# Replacements in an antibody Fv against a PqqD family protein

The target is a PqqD family protein from Alphaproteobacteria.

Target sequence: MRGYTMDRFDPATLIASDPEVVGCTLGDGSALLNLRTNIYYSLNEVGSFVWNAVGEPVPFAHLVERVCTQFGAPAEVVESDLTHLVRKLDAAGLVQCTLQ

Starting Fv, with heavy and light chains each numbered sequentially: VH: QITLKESGPTLVKPTQTLTLTCTVSGFSSPDDYDHWIRQPPGKALEWLGVIEDDTIIAYNAAFMSRLTITKDNSKNQVVLTMNNMDPVDTATYYCARSPGGENYLPYWGQGTLVTVSS VL: DIQMTQSPSSLSASVGDRVTITCKASQDISNYLAWYQQKPGKAPKLLIYDASNLHTGVPDRFSGSGYGTDFTFTISSLQPEDIATYFCQQDLEYPLTFGQGTKLEIK

A model of the two together, with the target as the first chain:
């Protein structure tokens, strides 16, 4: 989807996988099919971790913490990279972002 | 000024795997998206897929089981692999680049004609 | 998938004529439409994005308009170097889809 924004997420924003997206593990990553758009996505190791972590709704702040712990990276870098990634997933219709 | 150039074989036999490389040179933004698009002789352009970054790659469902797009940032190369080629896949193959978050295509390679024949 | 239908499929016009090509989307695409020029043996060249914005370096005799499903591309005064095929493209969503093209010839 065109026109995604790079605005920061509120830390309490819930990120969850979209129920119309089918995923499976493929190598170190994941393969996703958006059933609404019929577009196939390939995610690398980091993207796959994030996808699996949002199988149930999770606050953005908690997602940042999980990625920091899993990959041993600084929170500032992870927050920026994860904002970028989640915005792309949202624009693709792969996740739902809900502010509480 | 950014320049894109496709390279790879121009003749492929049916059932073989096609590998094309797009070499990106010149000044470019790291946020740009790299697309593969083909044009069968005398027909409309067909979008194959896009690599947005190392994390996300999207493919046209019509080709999804046959396509792999990868990127080597150290060599500024984007690689298309297309399995099980058939004569109907004969086309000019282009790489193209869009600004990040946009899907209009200001930058195109010159294209390479790939013929699939016995 | 969003289908893009162009008309006419070909046309002939004289130098100095006003040329109009239309493109219709199978669903609402807002202003997410681009126009390209393609000369034989060459890659497409972006002319217009967001339905009406001229890409850098494109002569102002080229223009575009439209919103939603119906779009128009116009050359205000046809020049000899404008012989080409012209395509529209929706860029709202993947898969990116293109019109079948309009072949423009000079009488």
């Amino acid at each position: 989807m065109r026109g995604y924004t790079m605005d920061r997420f509120d830390p309490a924003t819930l990120i969850a996988s979209d129920p119309e997206v089918v995923g499976c593990t493929l190598g170190d990553g994941s393969a996703l099919l958006n059933l609404r758009t019929n577009i196939y996505y390939s995610l690398n190791e980091v993207g796959s971790f994030v996808w699996n972590a949002v199988g149930e709704p999770v606050p953005f702040a908690h997602l940042v913490e999980r990625v920091c712990t899993q990959f041993g990276a600084p929170a500032e870098v992870v927050e920026s990279d994860l904002t970028h990634l989640v915005r792309k997933l949202d624009a693709a219709g792969l996740v739902q972002c809900t502010l509480q | 000024q950014i320049t894109l150039k496709e390279s790879g074989p121009t003749l492929v036999k049916p059932t073989q795997t096609l590998t094309l490389t797009c070499t990106v040179s010149g000044f470019s933004s790291p946020d740009d998206y790299d697309h593969w698009i083909r044009q069968p002789p005398g027909k409309a352009l067909e979008w194959l897929g896009v690599i947005e970054d190392d994390t996300i790659i999207a493919y046209n469902a019509a080709f999804m089981s046959r396509l792999t797009i990868t990127k080597d940032n150290s060599k500024n190369q984007v690689v298309l692999t297309m399995n099980n080629m058939d004569p109907v896949d004969t086309a000019t193959y282009y790489c193209a680049r869009s600004p990040g978050g946009e899907n209009y295509l200001p930058y195109w390679g010159q294209g390479t004609l790939v013929t699939v024949s016995s | 998938d969003i289908q893009m239908t162009q008309s006419p499929s070909s046309l002939s016009a004289s130098v100095g004529d006003r040329v109009t090509i239309t493109c219709k989307a199978s669903q609402d695409i807002s202003n997410y439409l681009a126009w390209y020029q393609q000369k034989p043996g060459k890659a497409p060249k972006l002319l217009i994005y967001d339905a009406s914005n001229l890409h850098t370096g494109v002569p102002d005799r080229f223009s575009g308009s439209g919103y939603g499903t119906d779009f128009t591309f116009t050359i205000s005064s046809l020049q000899p170097e404008d012989i080409a095929t012209y395509f529209c493209q929706q860029d709202l969503e993947y898969p990116l889809t293109f019109g079948q093209g309009t072949k423009l010839e000079i009488k």

All structures and binding outcomes described here come from computation, and none has been measured.

## Trial 1: heavy E52Y and Y59W

Heavy E52Y with Y59W is computed to be unfavorable. In the starting design, heavy E52 grazes target K88, while heavy Y59 lies against target Y40 and shares a backbone hydrogen bond with it. Both new side chains are bulkier, but the variant cannot be placed reliably, so contacts do not explain the result. The starting design stays.

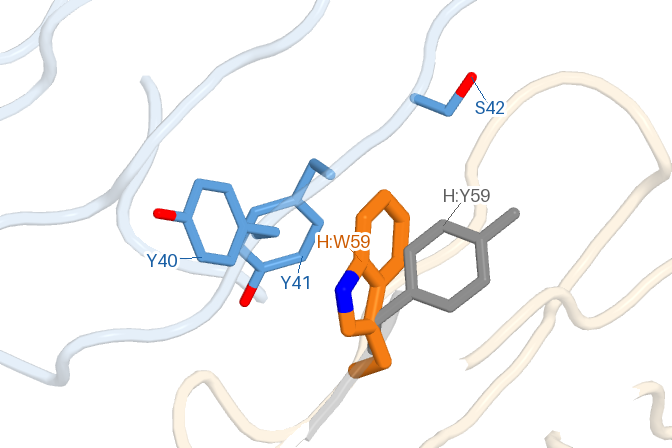
Heavy Y59W beside target Y40, Y41 and S42, with the old side chain gray, the new one orange and target residues blue. Dashes in these pictures mark polar contacts in a single prediction; only those that persist from model to model count as bonds in the text.

## Trial 2: heavy D31W and I56L

With heavy D31W and I56L, predicted affinity increases greatly. Heavy D31 has no steady partner, whereas tryptophan rests against target M6 and H84. At heavy 56, leucine keeps target Y41 and K88 and exchanges L85 for L43 and L89. The broad indole probably buries more surface, and leucine, branching farther from the backbone, may fit this hydrophobic patch better. Their contributions cannot be separated. Both are carried forward, although heavy E102 loses its salt bridge to target R2.

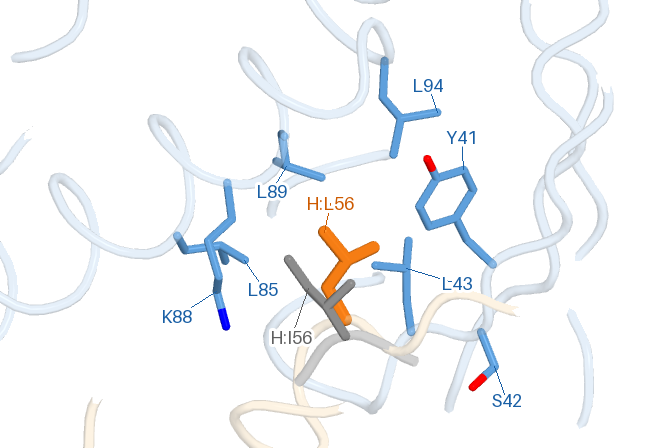
Heavy I56L among target Y41, L43, L85, K88 and L89.

## Trial 3: heavy L56I and N103D

Heavy L56I with N103D is strongly disfavored by the calculation. Heavy N103 only brushes target M1 and R2, while aspartate hydrogen-bonds to the M1 backbone. However, heavy I56 loses target L89, and heavy D54 loses its backbone pairing with target N44. A poorer fit around heavy 56 may outweigh the new bond. Neither replacement is kept.

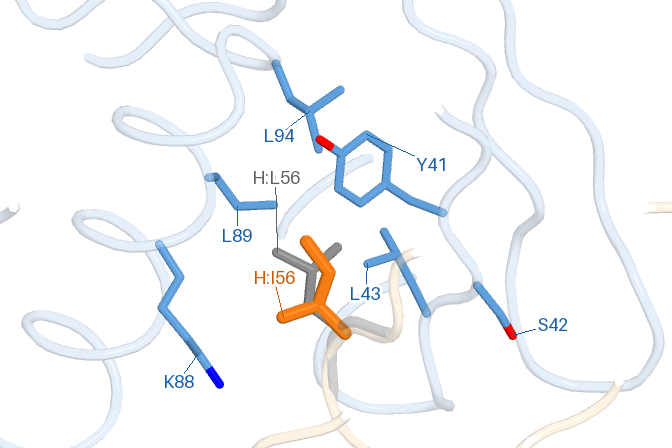
Heavy L56I with target Y41, L43, K88 and L89.

## Trial 4: heavy G100E and light L54R

Heavy G100E with light L54R is inferior by the score to the best design so far. Glutamate reaches target M6 and hydrogen-bonds to target H84, where glycine has no steady contact. Meanwhile heavy W31 loses M6 and heavy E52 loses H84, suggesting that the glutamate takes over partners already in use. Light 54 has no lasting target contact in either form. Both are dropped.

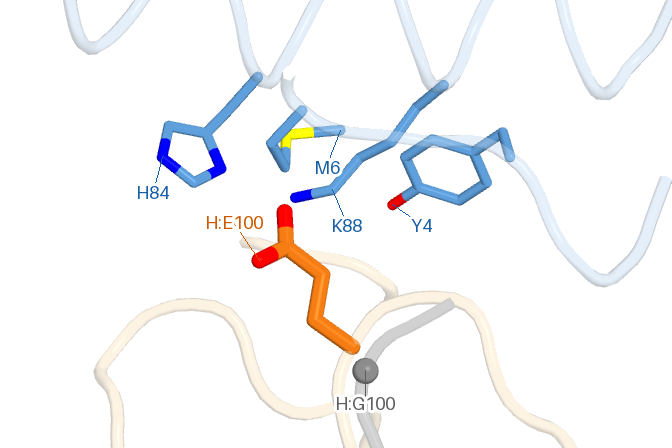
Heavy G100E near target Y4, M6, H84 and K88.

## Trial 5: heavy D53G and L56I

Heavy D53G with L56I is predicted to impair binding. Glycine removes the salt bridge from heavy D53 to target K88. The Fv adopts a different pose, in which heavy I56 retains none of leucine's contacts with target Y41, L43, K88 and L89. Losing a charged anchor while making the loop more flexible may permit the shift. The pair is discarded.

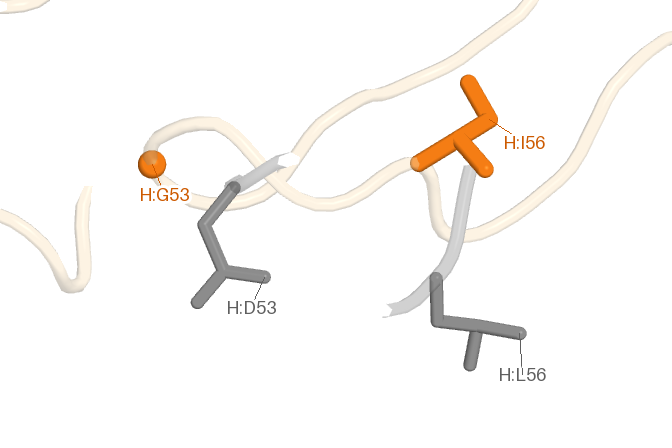
Heavy L56I and D53G, with the old binder laid onto the new pose and no target residue near enough to draw.

## Trial 6: heavy L56I and G100E

Predicted affinity decreases with heavy L56I and G100E. Isoleucine gives up target Y41 and picks up L85. Heavy E100 meets target M6 and K88 and hydrogen-bonds to H84, but again heavy W31 loses M6 and heavy E52 loses its bond to H84. Contacts seem largely redistributed, and the trial 2 design stands.

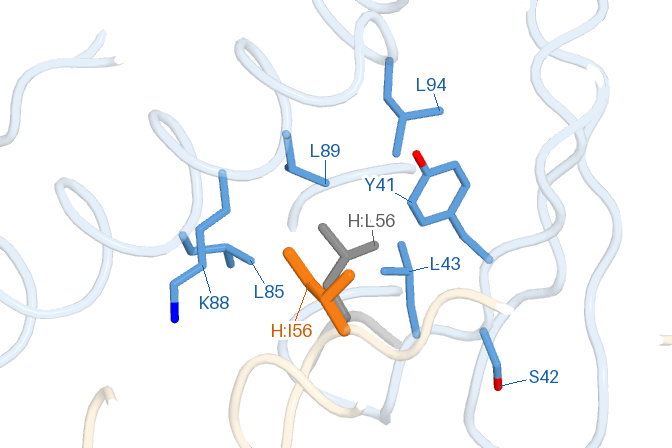
Heavy L56I beside target Y41, L43, L85, K88 and L89.

## Trial 7: heavy Y33D, D54T and G100E

Heavy Y33D, D54T and G100E together are favored by the calculation. Heavy 33 trades contact with target Y4 for a salt bridge to target K88. Heavy T54 holds target N44 less extensively than aspartate but retains a backbone hydrogen bond. Heavy E100 lies against target M6, H84 and K88 and hydrogen-bonds to H84. Nearby, heavy G101 gains a backbone hydrogen bond to target Y4, and heavy E102 recovers its bridge to target R2.

Heavy G100E also appears in two unfavorable variants, so its value may depend on its neighbors. All three replacements enter the best design so far.

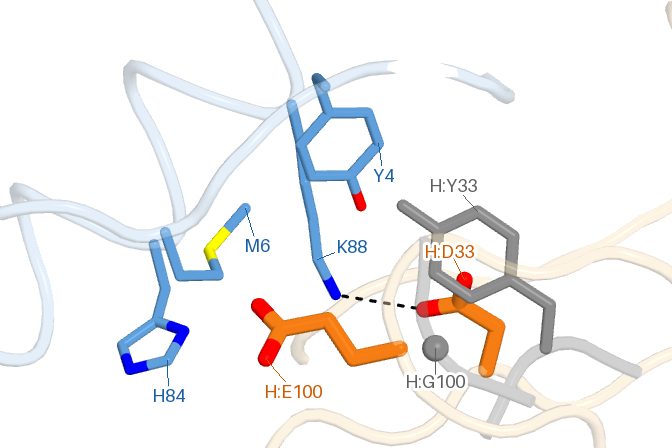
Heavy G100E and Y33D with target Y4, M6, H84 and K88.

## Trial 8: heavy E100G and E102D

Heavy E100G with E102D is computed to be highly unfavorable. Glycine abandons target M6, H84 and K88 and only skims Y4, and heavy W31 loses its backbone hydrogen bond to K88. The shorter acid at heavy 102 still bridges to target R2, so removal of heavy E100 is the likelier cause. Both glutamates stay.

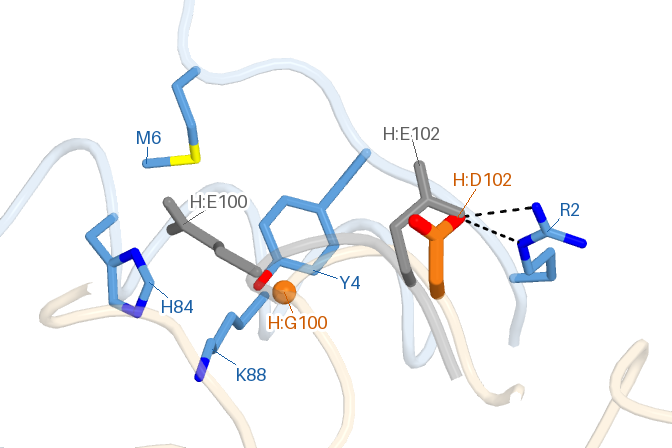
Heavy E100G and E102D near target R2, Y4, M6, H84 and K88.

## Trial 9: heavy W31Q and A58L

Heavy W31Q with A58L is far inferior by the score. Glutamine preserves the contact with target H84 and the backbone hydrogen bond to K88, while leucine adds target I39 to alanine's contact with Y41. These contacts do not explain the drop, though glutamine may cover the histidine less well than an aromatic ring. Neither is adopted.

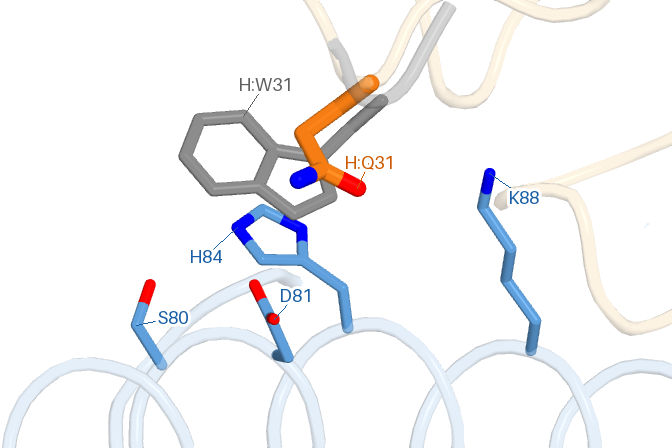
Heavy W31Q beside target S80, D81, H84 and K88.

## Trial 10: heavy L56Y, I57L and G101I

Predicted affinity decreases sharply with heavy L56Y, I57L and G101I. Beforehand, heavy L56 occupies the hydrophobic patch, and heavy I57 and G101 make backbone hydrogen bonds to target S42 and Y4, respectively. The variant has no trustworthy pose, so crowding by the larger residues at heavy 56 and 101 is only a conjecture. All three are set aside.

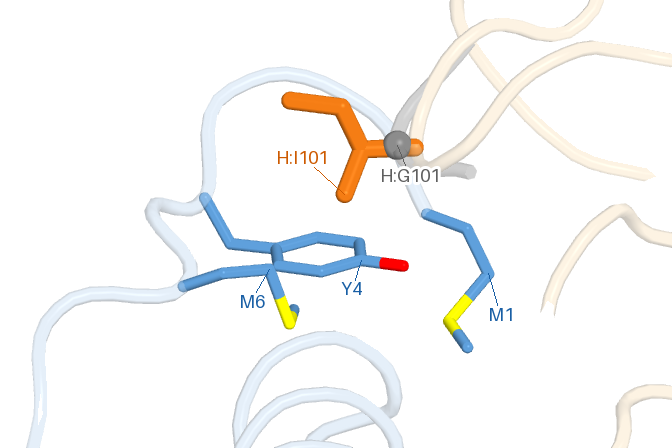
Heavy G101I near target M1, Y4 and M6, with the variant laid onto the earlier design's pose.

## Trial 11: heavy I57W and light Y32R

Heavy I57W with light Y32R is predicted to impair binding severely. Tryptophan keeps the backbone pairing with target S42, adds another hydrogen bond there and touches target L43. Light R32 lies against target R2 as tyrosine does, but brings two positive charges together. Repulsion is a plausible cause, and heavy G101 also loses its bond to target Y4. The trial 7 design remains.

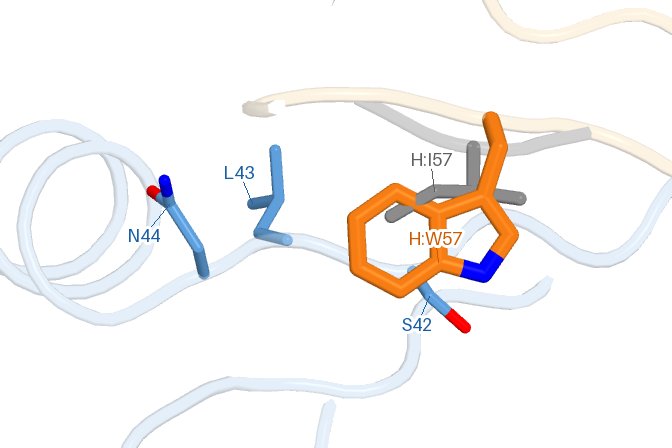
Heavy I57W along target S42, L43 and N44.

## Trial 12: heavy E52L and N103D

Heavy E52L with N103D is predicted to improve binding. Heavy 52 moves from target K88 to M1, whose nonpolar side chain suits leucine. Heavy 103 shifts from target R2 to M1 and hydrogen-bonds to its backbone. Elsewhere, heavy L56 reaches target L94, heavy Y59 bonds to target S42, and heavy E100 gains a salt bridge to K88.

Removing one acid may let the others settle around that lysine. Heavy D103 makes the same bond in trial 3, so that bond alone does not ensure a gain. Both replacements are carried forward.

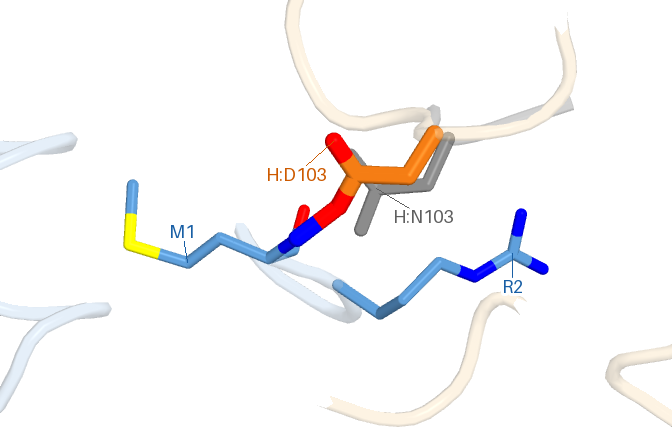
Heavy N103D beside target M1 and R2.

## Trial 13: heavy L52E and L56I

Heavy L52E with L56I is disfavored by the calculation. Glutamate stays against target M1 and adds a hydrogen bond to its backbone, while isoleucine exchanges target L94 for L85. Heavy Y59 loses its bond to target S42. Every return to heavy I56 has been unfavorable, which suggests a preference for leucine, although that replacement is never tested alone. Both leucines are retained.

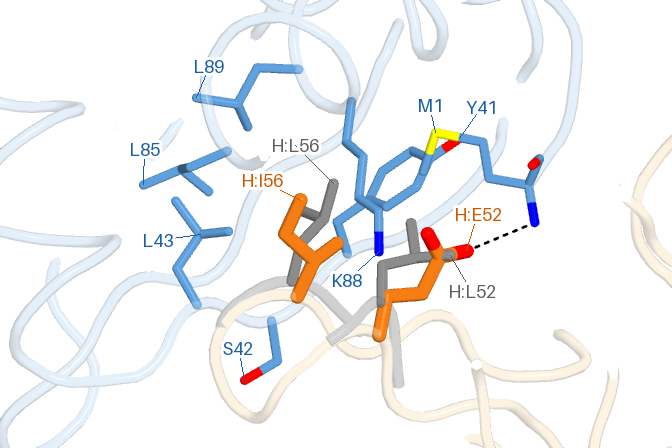
Heavy L56I and L52E with target M1, Y41, L43, L85, K88 and L89.

## Trial 14: heavy L52A and Y59I

Heavy L52A with Y59I is computed to be very unfavorable. Alanine leaves target M1 and touches K88. Heavy I59 scarcely reaches target Y40, losing both tyrosine's backbone pairing there and its hydrogen bond to target S42. The bridge from heavy E100 to K88 also disappears. A looser hold on the target's strand may account for much of the loss. Neither is kept.

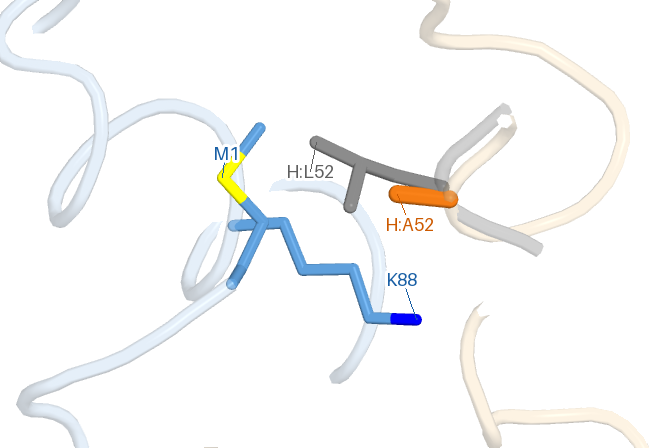
Heavy L52A near target M1 and K88.

## Trial 15: heavy W31H, E100V and E102F

The variant with heavy W31H, E100V and E102F is inferior by the score. Histidine preserves tryptophan's contacts with target H84 and K88. Valine keeps target Y4 and M6 but cannot supply glutamate's hydrogen bond to H84 or salt bridge to K88. Phenylalanine exchanges the bridge to target R2 for backbone pairing with M1. The lost polar contacts are a likely cost, and the variant is dropped.

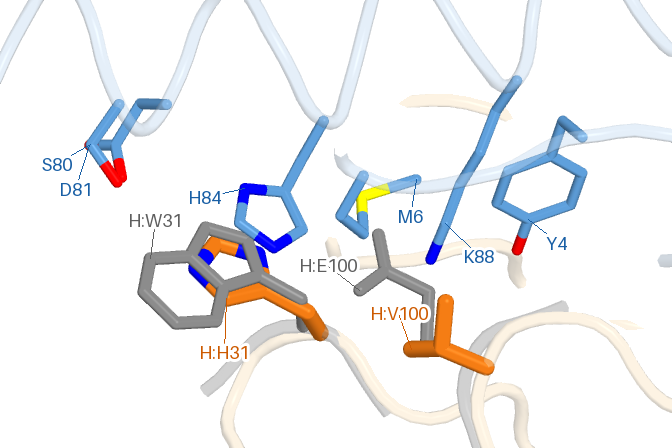
Heavy E100V and W31H with target Y4, M6, H84 and K88.

## Trial 16: heavy L56A and light D91T

With heavy L56A and light D91T, predicted affinity decreases. Alanine is too short to span leucine's patch of target Y41, L43, K88, L89 and L94, and merely grazes S42 and L43. Neutral light T91 loses aspartate's salt bridge to target R2. Either loss could explain the result, and the best design so far is unchanged.

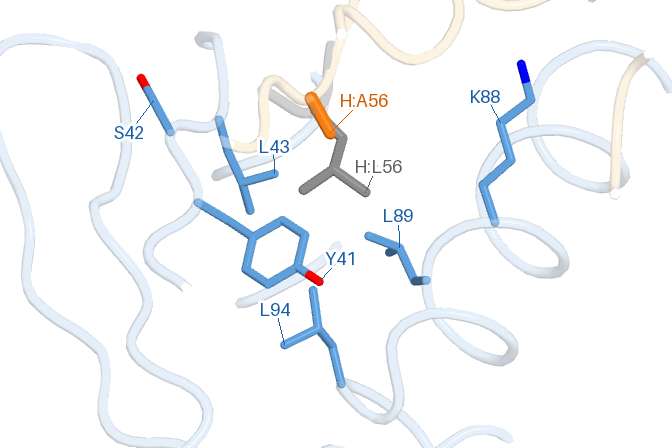
Heavy L56A facing target Y41, L43, K88, L89 and L94.

## Trial 17: heavy W31F and E102A

Heavy W31F with E102A leaves predicted affinity about the same. Phenylalanine still covers target H84, though the backbone hydrogen bond to K88 is lost. Alanine gives up the bridge to target R2 and pairs with the M1 backbone. This suggests that a smaller aromatic ring can serve at heavy 31 and that heavy E102 is dispensable, unless the two effects cancel. The pair is not adopted.

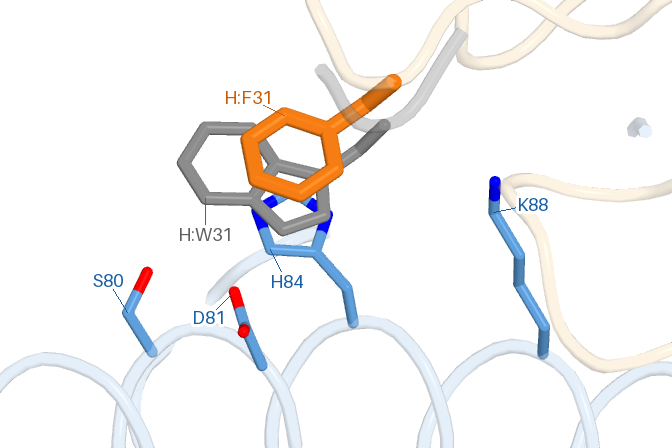
Heavy W31F beside target S80, D81, H84 and K88.

## The final design and what the target wants

The best design overall comes from trial 12 and is far superior to the start by the score, with a confidently predicted interface. It carries heavy D31W, Y33D, E52L, D54T, I56L, G100E and N103D, and its light chain is unchanged.

Final sequence: VH: QITLKESGPTLVKPTQTLTLTCTVSGFSSPWDDDHWIRQPPGKALEWLGVILDTTLIAYNAAFMSRLTITKDNSKNQVVLTMNNMDPVDTATYYCARSPEGEDYLPYWGQGTLVTVSS VL: DIQMTQSPSSLSASVGDRVTITCKASQDISNYLAWYQQKPGKAPKLLIYDASNLHTGVPDRFSGSGYGTDFTFTISSLQPEDIATYFCQQDLEYPLTFGQGTKLEIK

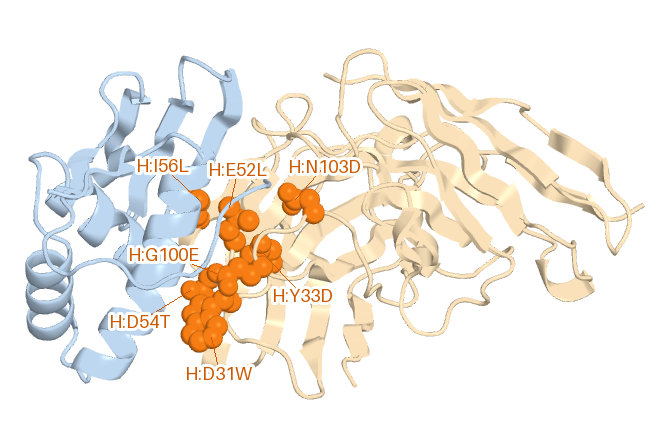
The whole final complex, with the target pale blue, the binder pale orange and side chains that differ from the start as orange spheres.

Because replacements always come in groups, preferences at single positions are inferences. The predictions favor leucine at heavy 56, seated among target Y41, L43, K88, L89 and L94. Around it, heavy T55, I57 and Y59 pair through their backbones with target N44, S42 and Y40, and tyrosine is the preferred side chain of those tried at heavy 59.

On the target's helix, the predictions favor acids at heavy 33, 53 and 100 around K88, with an aromatic ring at heavy 31 against H84. At the target's N-terminus, they favor nonpolar heavy L52 and hydrogen-bonding heavy D103 together on M1, and light Y32, D50 and D91 around R2. The additional acid at heavy 102 appears optional.

The calculations disfavor variants that put isoleucine, alanine or tyrosine at heavy 56, replace heavy Y59, remove the acid at heavy 53, heavy 100 or light 91 from an established salt-bridge or hydrogen-bond network, or set a positive charge beside target R2. New contacts alone do not ensure higher predicted affinity, especially when they displace existing ones.